User: The target is acyl carrier protein from Actinomycetes: MQAIAERVSVLLSDQFKVKPETIASEVTLGKLSFDSLVLIELGLVLDKEFGVEIADGELTEQHTLDDLVQLLSAKGAAV

The starting antibody Fv, numbered sequentially along each chain, is: VH: QVQLVQSGAEVKKPGASVKVSCKAFGYTYTEYFSHWVRQAPGQGLEWVGWISFKKGITKYAQKFQGRVTMTRDTSISTAYMELSRLRSDDTAVYYCARESGSYGRSALQYWGQGTMVTVSS VL: DIQMTQSPSSVSASVGDRVTIACQASQSIINYVNWYQQRPGKAPQLLIYKASTLQSGVPSRFSGSGSGTDFTLTINSLQPEDFATYYCQQDLYPEFTFGGGTKLEIK

Model: Every structure and binding effect here is a computed prediction, not a measurement.

User: What does heavy-chain E99D with light-chain Y32T do?

Model: Glu99 in CDR-H3 forms a salt bridge with target Lys17, while Tyr32 in CDR-L1 lies against target Lys19 and hydrogen-bonds to Glu21. Predicted affinity is lower, so the starting design remains the template. No reliable pose emerges, but the shorter side chains may fail to reach those partners.

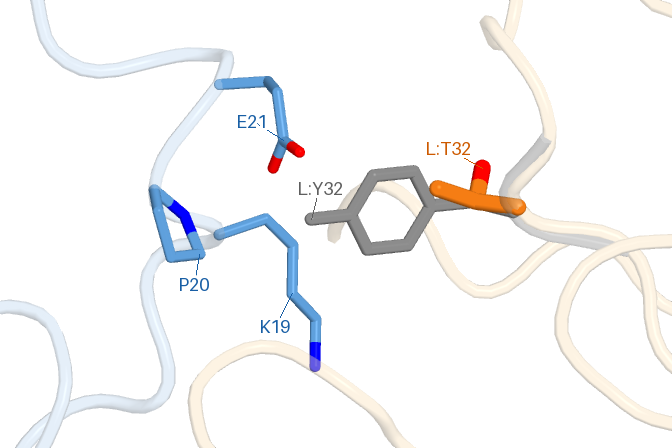
Light-chain Y32T is overlaid on the template's pose, with the old side chain gray, the new one orange, and target Lys19, Pro20 and Glu21 blue. Each close-up shows one of several predicted models, with close polar atoms joined by dashes; some don't hold up in repeat predictions, and the text doesn't count them.

User: What about heavy-chain Y103V with light-chain D91Y?

Model: Tyr103 in CDR-H3 grazes target Ser13, Asp14 and Pro20, and Asp91 in CDR-L3 grazes target Lys19. This design ranks lower. Its geometry is uncertain, and such faint contacts do not explain the drop.

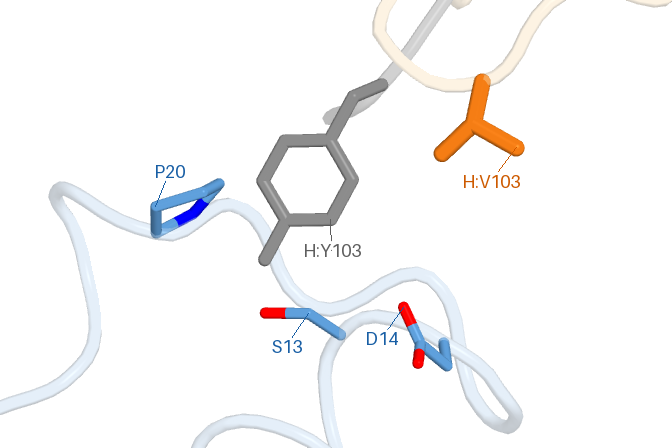
Heavy-chain Y103V is placed on the template's pose near target Ser13, Asp14 and Pro20.

User: And light-chain D91V/Y93R, both in CDR-L3?

Model: Asp91 only skims target Lys19, whereas Tyr93 rests on target Thr22 and Leu32. The pair is predicted to impair binding. There is no dependable pose, though a charged arginine may suit that partly nonpolar patch less than a ring does.

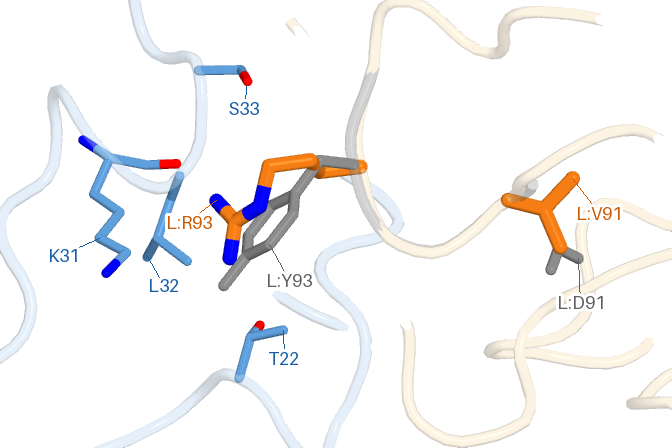
Light-chain D91V/Y93R is overlaid on the template's pose beside target Thr22, Lys31, Leu32 and Ser33.

User: Suppose light-chain Y93R comes with heavy-chain R105S instead?

Model: Arg105 in CDR-H3 brushes target Lys17 and Lys19, and Tyr93 covers target Thr22 and Leu32. The modelled interaction gets weaker, with no trustworthy pose. Losing the ring is a plausible shared cause, although Y93R is not isolated.

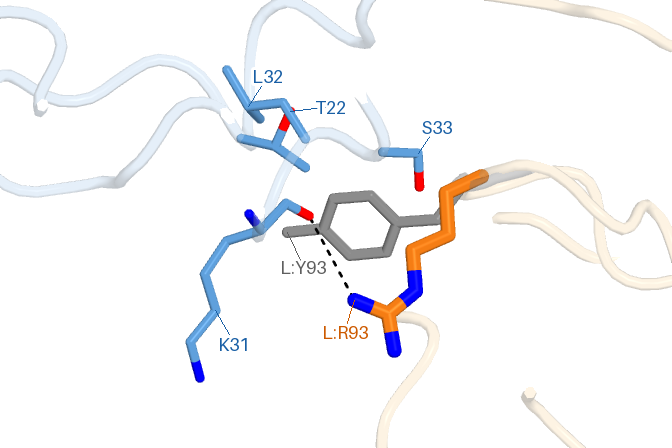
Light-chain Y93R appears with target Thr22, Lys31, Leu32 and Ser33.

User: How does heavy-chain I57F/Y103W fare?

Model: Ile57 in CDR-H2 sits against target Phe16 and Glu41, while Tyr103 lightly touches target Ser13, Asp14 and Pro20. These mutations are predicted to diminish binding. The new contacts are unresolved, but the extra bulk may be hard to accommodate.

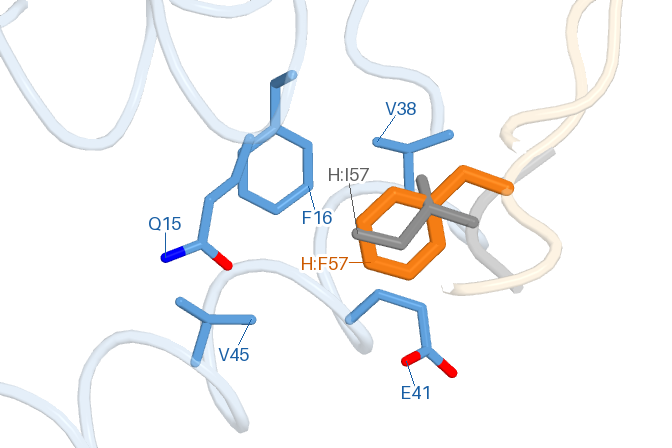
Heavy-chain I57F is shown near target Phe16, Glu41 and Val45.

User: What happens with heavy-chain G104S/R105S?

Model: In CDR-H3, Gly104 just reaches target Lys19 and Pro20, and Arg105 grazes target Lys17 and Lys19. Predicted affinity is higher, and this design becomes the template. Ser105 makes a backbone hydrogen bond to target Lys17, while Ser104 stays peripheral. Heavy-chain Trp50 gains contact with target Phe16, and heavy-chain Lys55 with target Gln15. Removing a positive charge beside two lysines may let the loop settle, though either mutation could contribute.

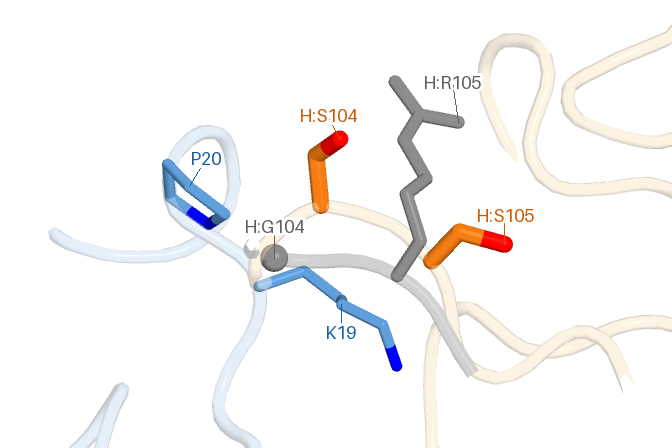
Heavy-chain G104S/R105S is drawn with target Lys19 and Pro20.

User: On that template, what about heavy-chain I57F with light-chain Y93F?

Model: Here Ile57 contacts target Phe16, and Tyr93 spans target Thr22, Lys31 and Leu32. The design ranks lower. Phe57 trades target Phe16 for Glu41 and Val45, and Phe93 loses target Lys31. Either the shifted packing or the missing hydroxyl could be responsible.

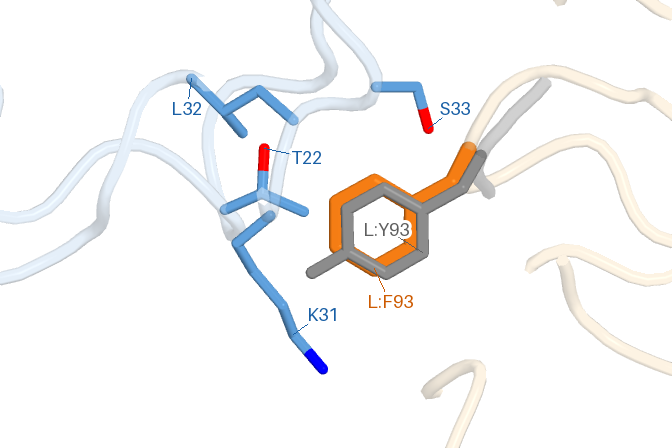
Light-chain Y93F appears beside target Thr22, Lys31, Leu32 and Ser33.

User: And heavy-chain E99L/S104G?

Model: Glu99 lies along target Lys17 and pairs with its charge, while Ser104 skims target Lys19 and Pro20. The modelled interaction gets much weaker, and no reliable pose emerges. Leucine cannot form the salt bridge, which probably matters more than the return to glycine.

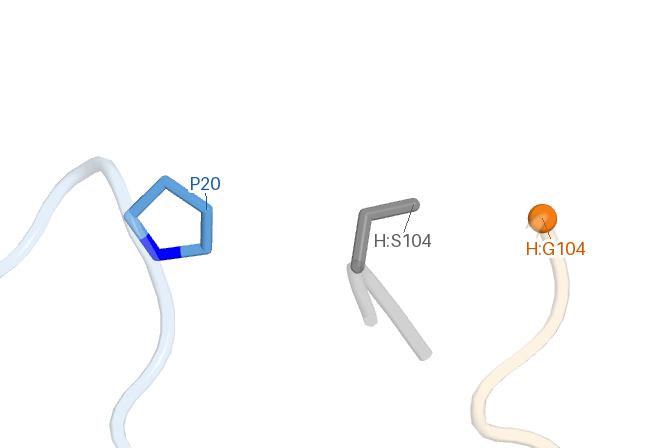
Heavy-chain S104G is overlaid on the template's pose by target Pro20.

User: What does heavy-chain F33Y/I57F do?

Model: Phe33 in CDR-H1 presses against target Gln15 and Lys17, and Ile57 against target Phe16. Predicted affinity is far lower. The pose is uncertain, but enlarging both residues may crowd this short stretch of the target.

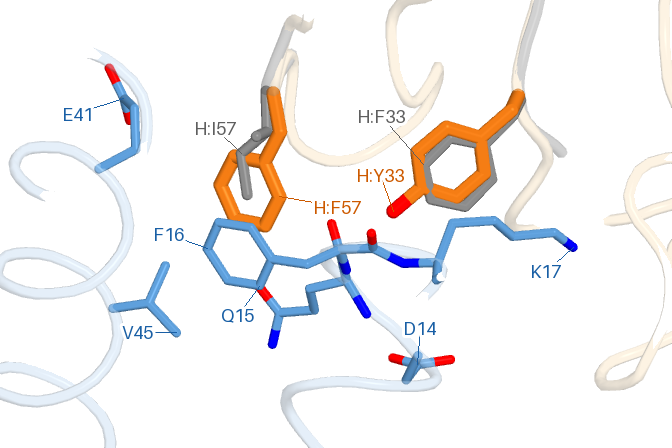
Heavy-chain F33Y/I57F is placed on the template's pose near target Gln15, Phe16, Lys17 and Glu41.

User: How about heavy-chain S105D with light-chain P94T?

Model: Ser105 has its backbone hydrogen bond to target Lys17. Pro94 in CDR-L3 rests on target Ser33 and bonds to it through the backbone. This design ranks lower. Asp105 holds no steady contact, while Thr94 hydrogen-bonds to the backbone of target Leu32 and Ser33. Target Lys17 gains other partners, but light-chain Ile30 and Leu92 lose target Glu21 and Lys19 respectively, suggesting a rearrangement that costs more than it returns.

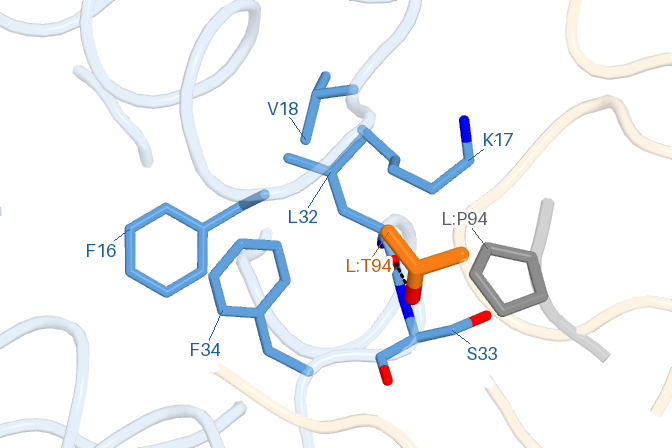
Light-chain P94T is shown with target Lys17, Leu32 and Ser33.

User: What if heavy-chain F33V accompanies light-chain Y93R?

Model: Phe33 meets target Gln15 and Lys17, and Tyr93 covers target Thr22, Lys31 and Leu32. The combination is predicted to impair binding severely. No pose is dependable, but removing aromatic packing from two patches is a likely cause.

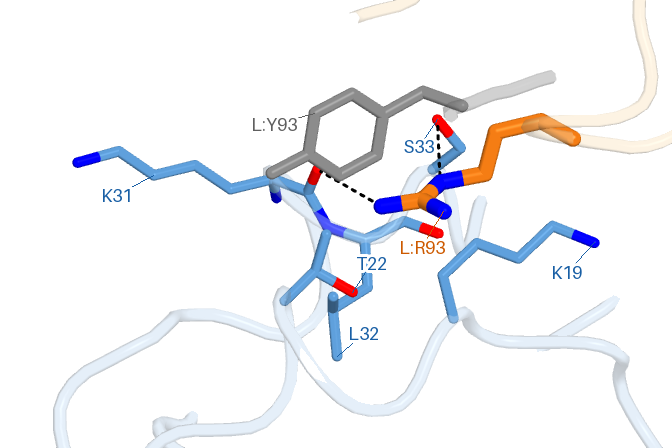
Light-chain Y93R is drawn near target Thr22, Lys31 and Leu32.

User: And heavy-chain S106I with light-chain Y32F?

Model: Ser106 in CDR-H3 hydrogen-bonds to target Lys19, while Tyr32 touches that lysine and bonds to target Glu21. The design ranks far lower. Its contacts cannot be placed confidently, but each mutation removes a hydroxyl, so lost hydrogen bonds may explain it.

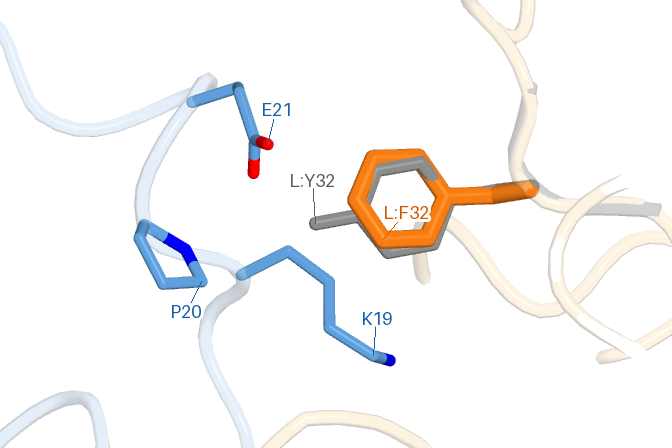
Light-chain Y32F is overlaid on the template's pose beside target Lys19, Pro20 and Glu21.

User: What comes of heavy-chain F33Q/W50P?

Model: Phe33 lies against target Gln15 and Lys17, and Trp50 in CDR-H2 against target Phe16. The modelled interaction gets far weaker, leaving no credible pose. Losing both aromatic side chains probably strips away packing, and proline may also distort the backbone.

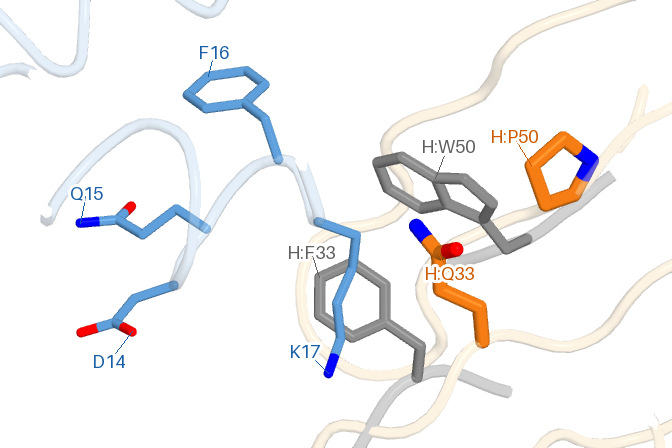
Heavy-chain F33Q/W50P appears with target Asp14, Gln15, Phe16 and Lys17.

User: How does heavy-chain K55Y/Y103E fare?

Model: Lys55 in CDR-H2 touches target Gln15 and sits near the like charge of target Lys48. Tyr103 now rests on target Asp14. The pair is predicted to boost binding greatly and is carried forward in the template. Tyr55 keeps the Gln15 contact, while Glu103 has no steady partner. Heavy-chain Ser104 settles onto target Pro20, and heavy-chain Phe33 loses target Gln15. Relief of the lysine repulsion is a plausible reason, but the two mutations' effects cannot be separated.

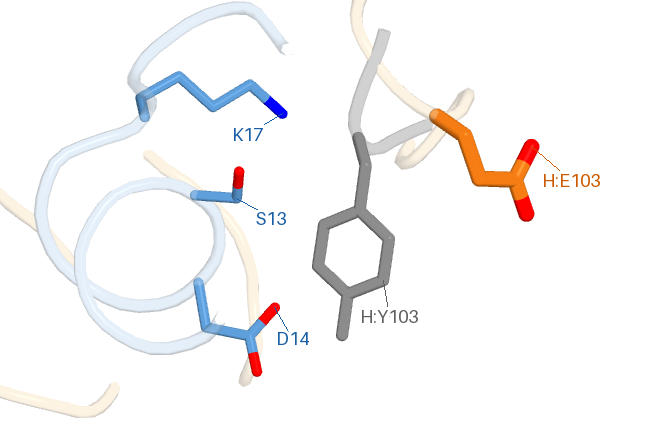
Heavy-chain Y103E is shown near target Ser13, Asp14 and Lys17.

User: From there, what about heavy-chain K59R with light-chain Y93Q?

Model: Lys59 in CDR-H2 bonds to the backbone of target Ser33 and forms a salt bridge with Asp35. Tyr93 spans target Thr22, Lys31 and Leu32. Predicted affinity is lower. Arg59 keeps the backbone bond and adds contacts with target Ser33 and Val38 but loses the salt bridge, while Gln93 touches only Ser33. Packing on target Phe16, Pro20 and Glu21 also thins, so the losses seem to outweigh the gains.

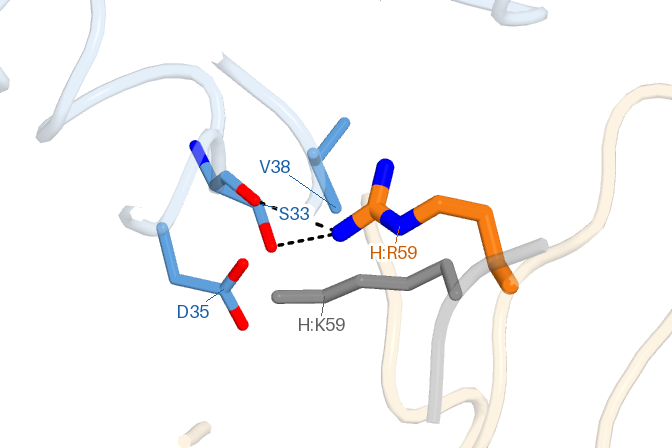
Heavy-chain K59R is drawn with target Ser33, Asp35 and Val38.

User: What does heavy-chain S104H with light-chain Y32Q do?

Model: Ser104 rests on target Pro20, and Tyr32 lies across target Lys19 and Glu21, bonding to the latter. This design ranks lower. His104 keeps Pro20 and bonds to Glu21, while Gln32 bonds to Lys19. That lysine gains a salt bridge with light-chain Asp91 but loses heavy-chain Ser106 and light-chain Leu92. The new polar contacts apparently do not make up for the original arrangement around the ring.

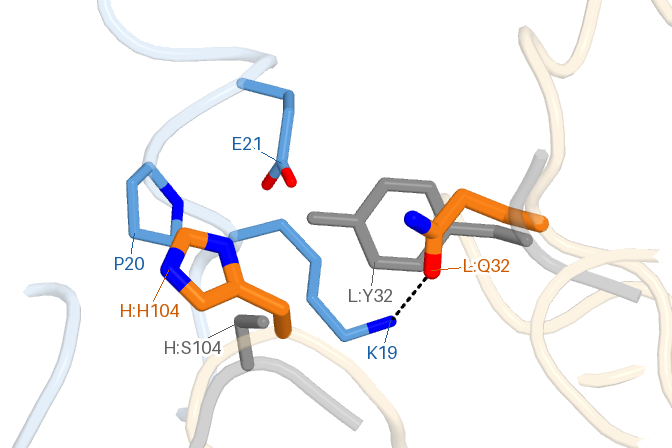
Heavy-chain S104H and light-chain Y32Q appear beside target Lys19, Pro20 and Glu21.

User: And heavy-chain S104G with light-chain Y93Q?

Model: Ser104 contacts target Pro20, and Tyr93 covers target Thr22, Lys31 and Leu32. The mutations are predicted to diminish binding. Gly104 merely brushes target Lys19. Gln93 hydrogen-bonds to target Ser33 and the Lys31 backbone, while light-chain Pro94 stops packing against Ser33. Again, added hydrogen bonds seem a poor exchange for packing.

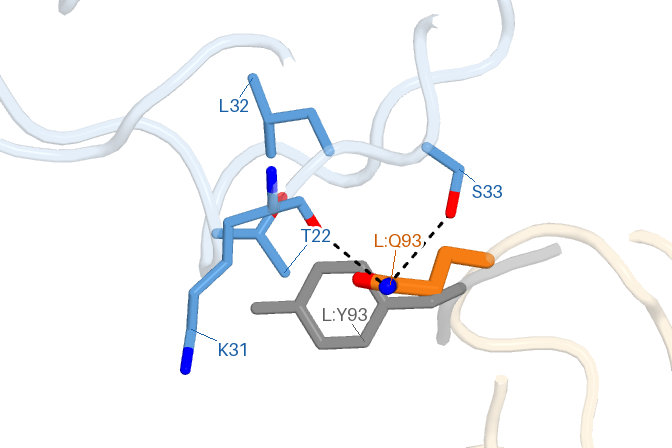
Light-chain Y93Q is shown with target Thr22, Lys31, Leu32 and Ser33.

User: What about heavy-chain T58H/S104E?

Model: Thr58 in CDR-H2 grazes target Val38, and Ser104 sits on target Pro20. The modelled interaction gets weaker. His58 only skims target Leu37 and Val38, Glu104 has no stable contact, and light-chain Ile30 loses target Glu21. Repulsion between Glu104 and that target glutamate may contribute.

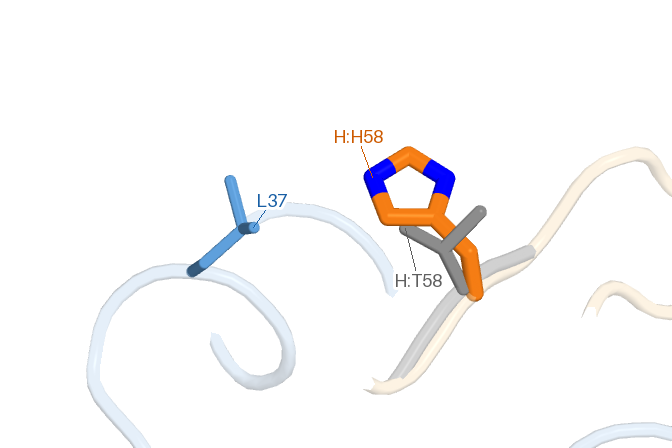
Heavy-chain T58H is drawn beside target Leu37.

User: Which design ranks highest overall?

Model: The template carrying heavy-chain K55Y/Y103E/G104S/R105S ranks far higher than the start, with a moderately confident predicted interface. Its sequence is: VH: QVQLVQSGAEVKKPGASVKVSCKAFGYTYTEYFSHWVRQAPGQGLEWVGWISFKYGITKYAQKFQGRVTMTRDTSISTAYMELSRLRSDDTAVYYCARESGSESSSALQYWGQGTMVTVSS VL: DIQMTQSPSSVSASVGDRVTIACQASQSIINYVNWYQQRPGKAPQLLIYKASTLQSGVPSRFSGSGSGTDFTLTINSLQPEDFATYYCQQDLYPEFTFGGGTKLEIK

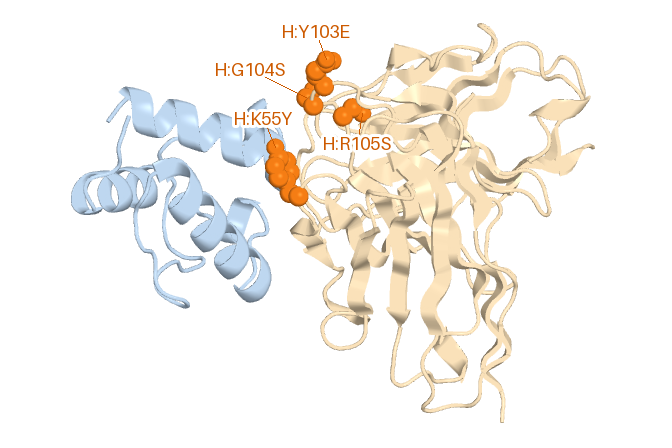
The whole complex shows the target in pale blue and the binder in pale orange, with side chains that differ from the start as orange spheres.

User: What does this target want from a binder?

Model: The predictions favor polar partners for its charged residues: an acid at heavy-chain 99 for target Lys17, lysine at heavy-chain 59 for target Asp35, and the hydroxyls of heavy-chain Ser106 and light-chain Tyr32 for target Lys19 and Glu21.

They also favor aromatic packing. Heavy-chain Phe33, Trp50 and Tyr55, together with Ile57, cover target Gln15 through Lys17. Light-chain Tyr93 covers target Thr22, Lys31 and Leu32, with light-chain Pro94 holding target Ser33. Small serines suit heavy-chain 104 and 105.

The predictions argue against positive charge at heavy-chain 55 and 105, near target lysines, acids at heavy-chain 104 and 105, phenylalanine at heavy-chain 57, and trading the light-chain tyrosines for flexible polar residues. Because the mutations come in pairs, each single-position preference remains an inference.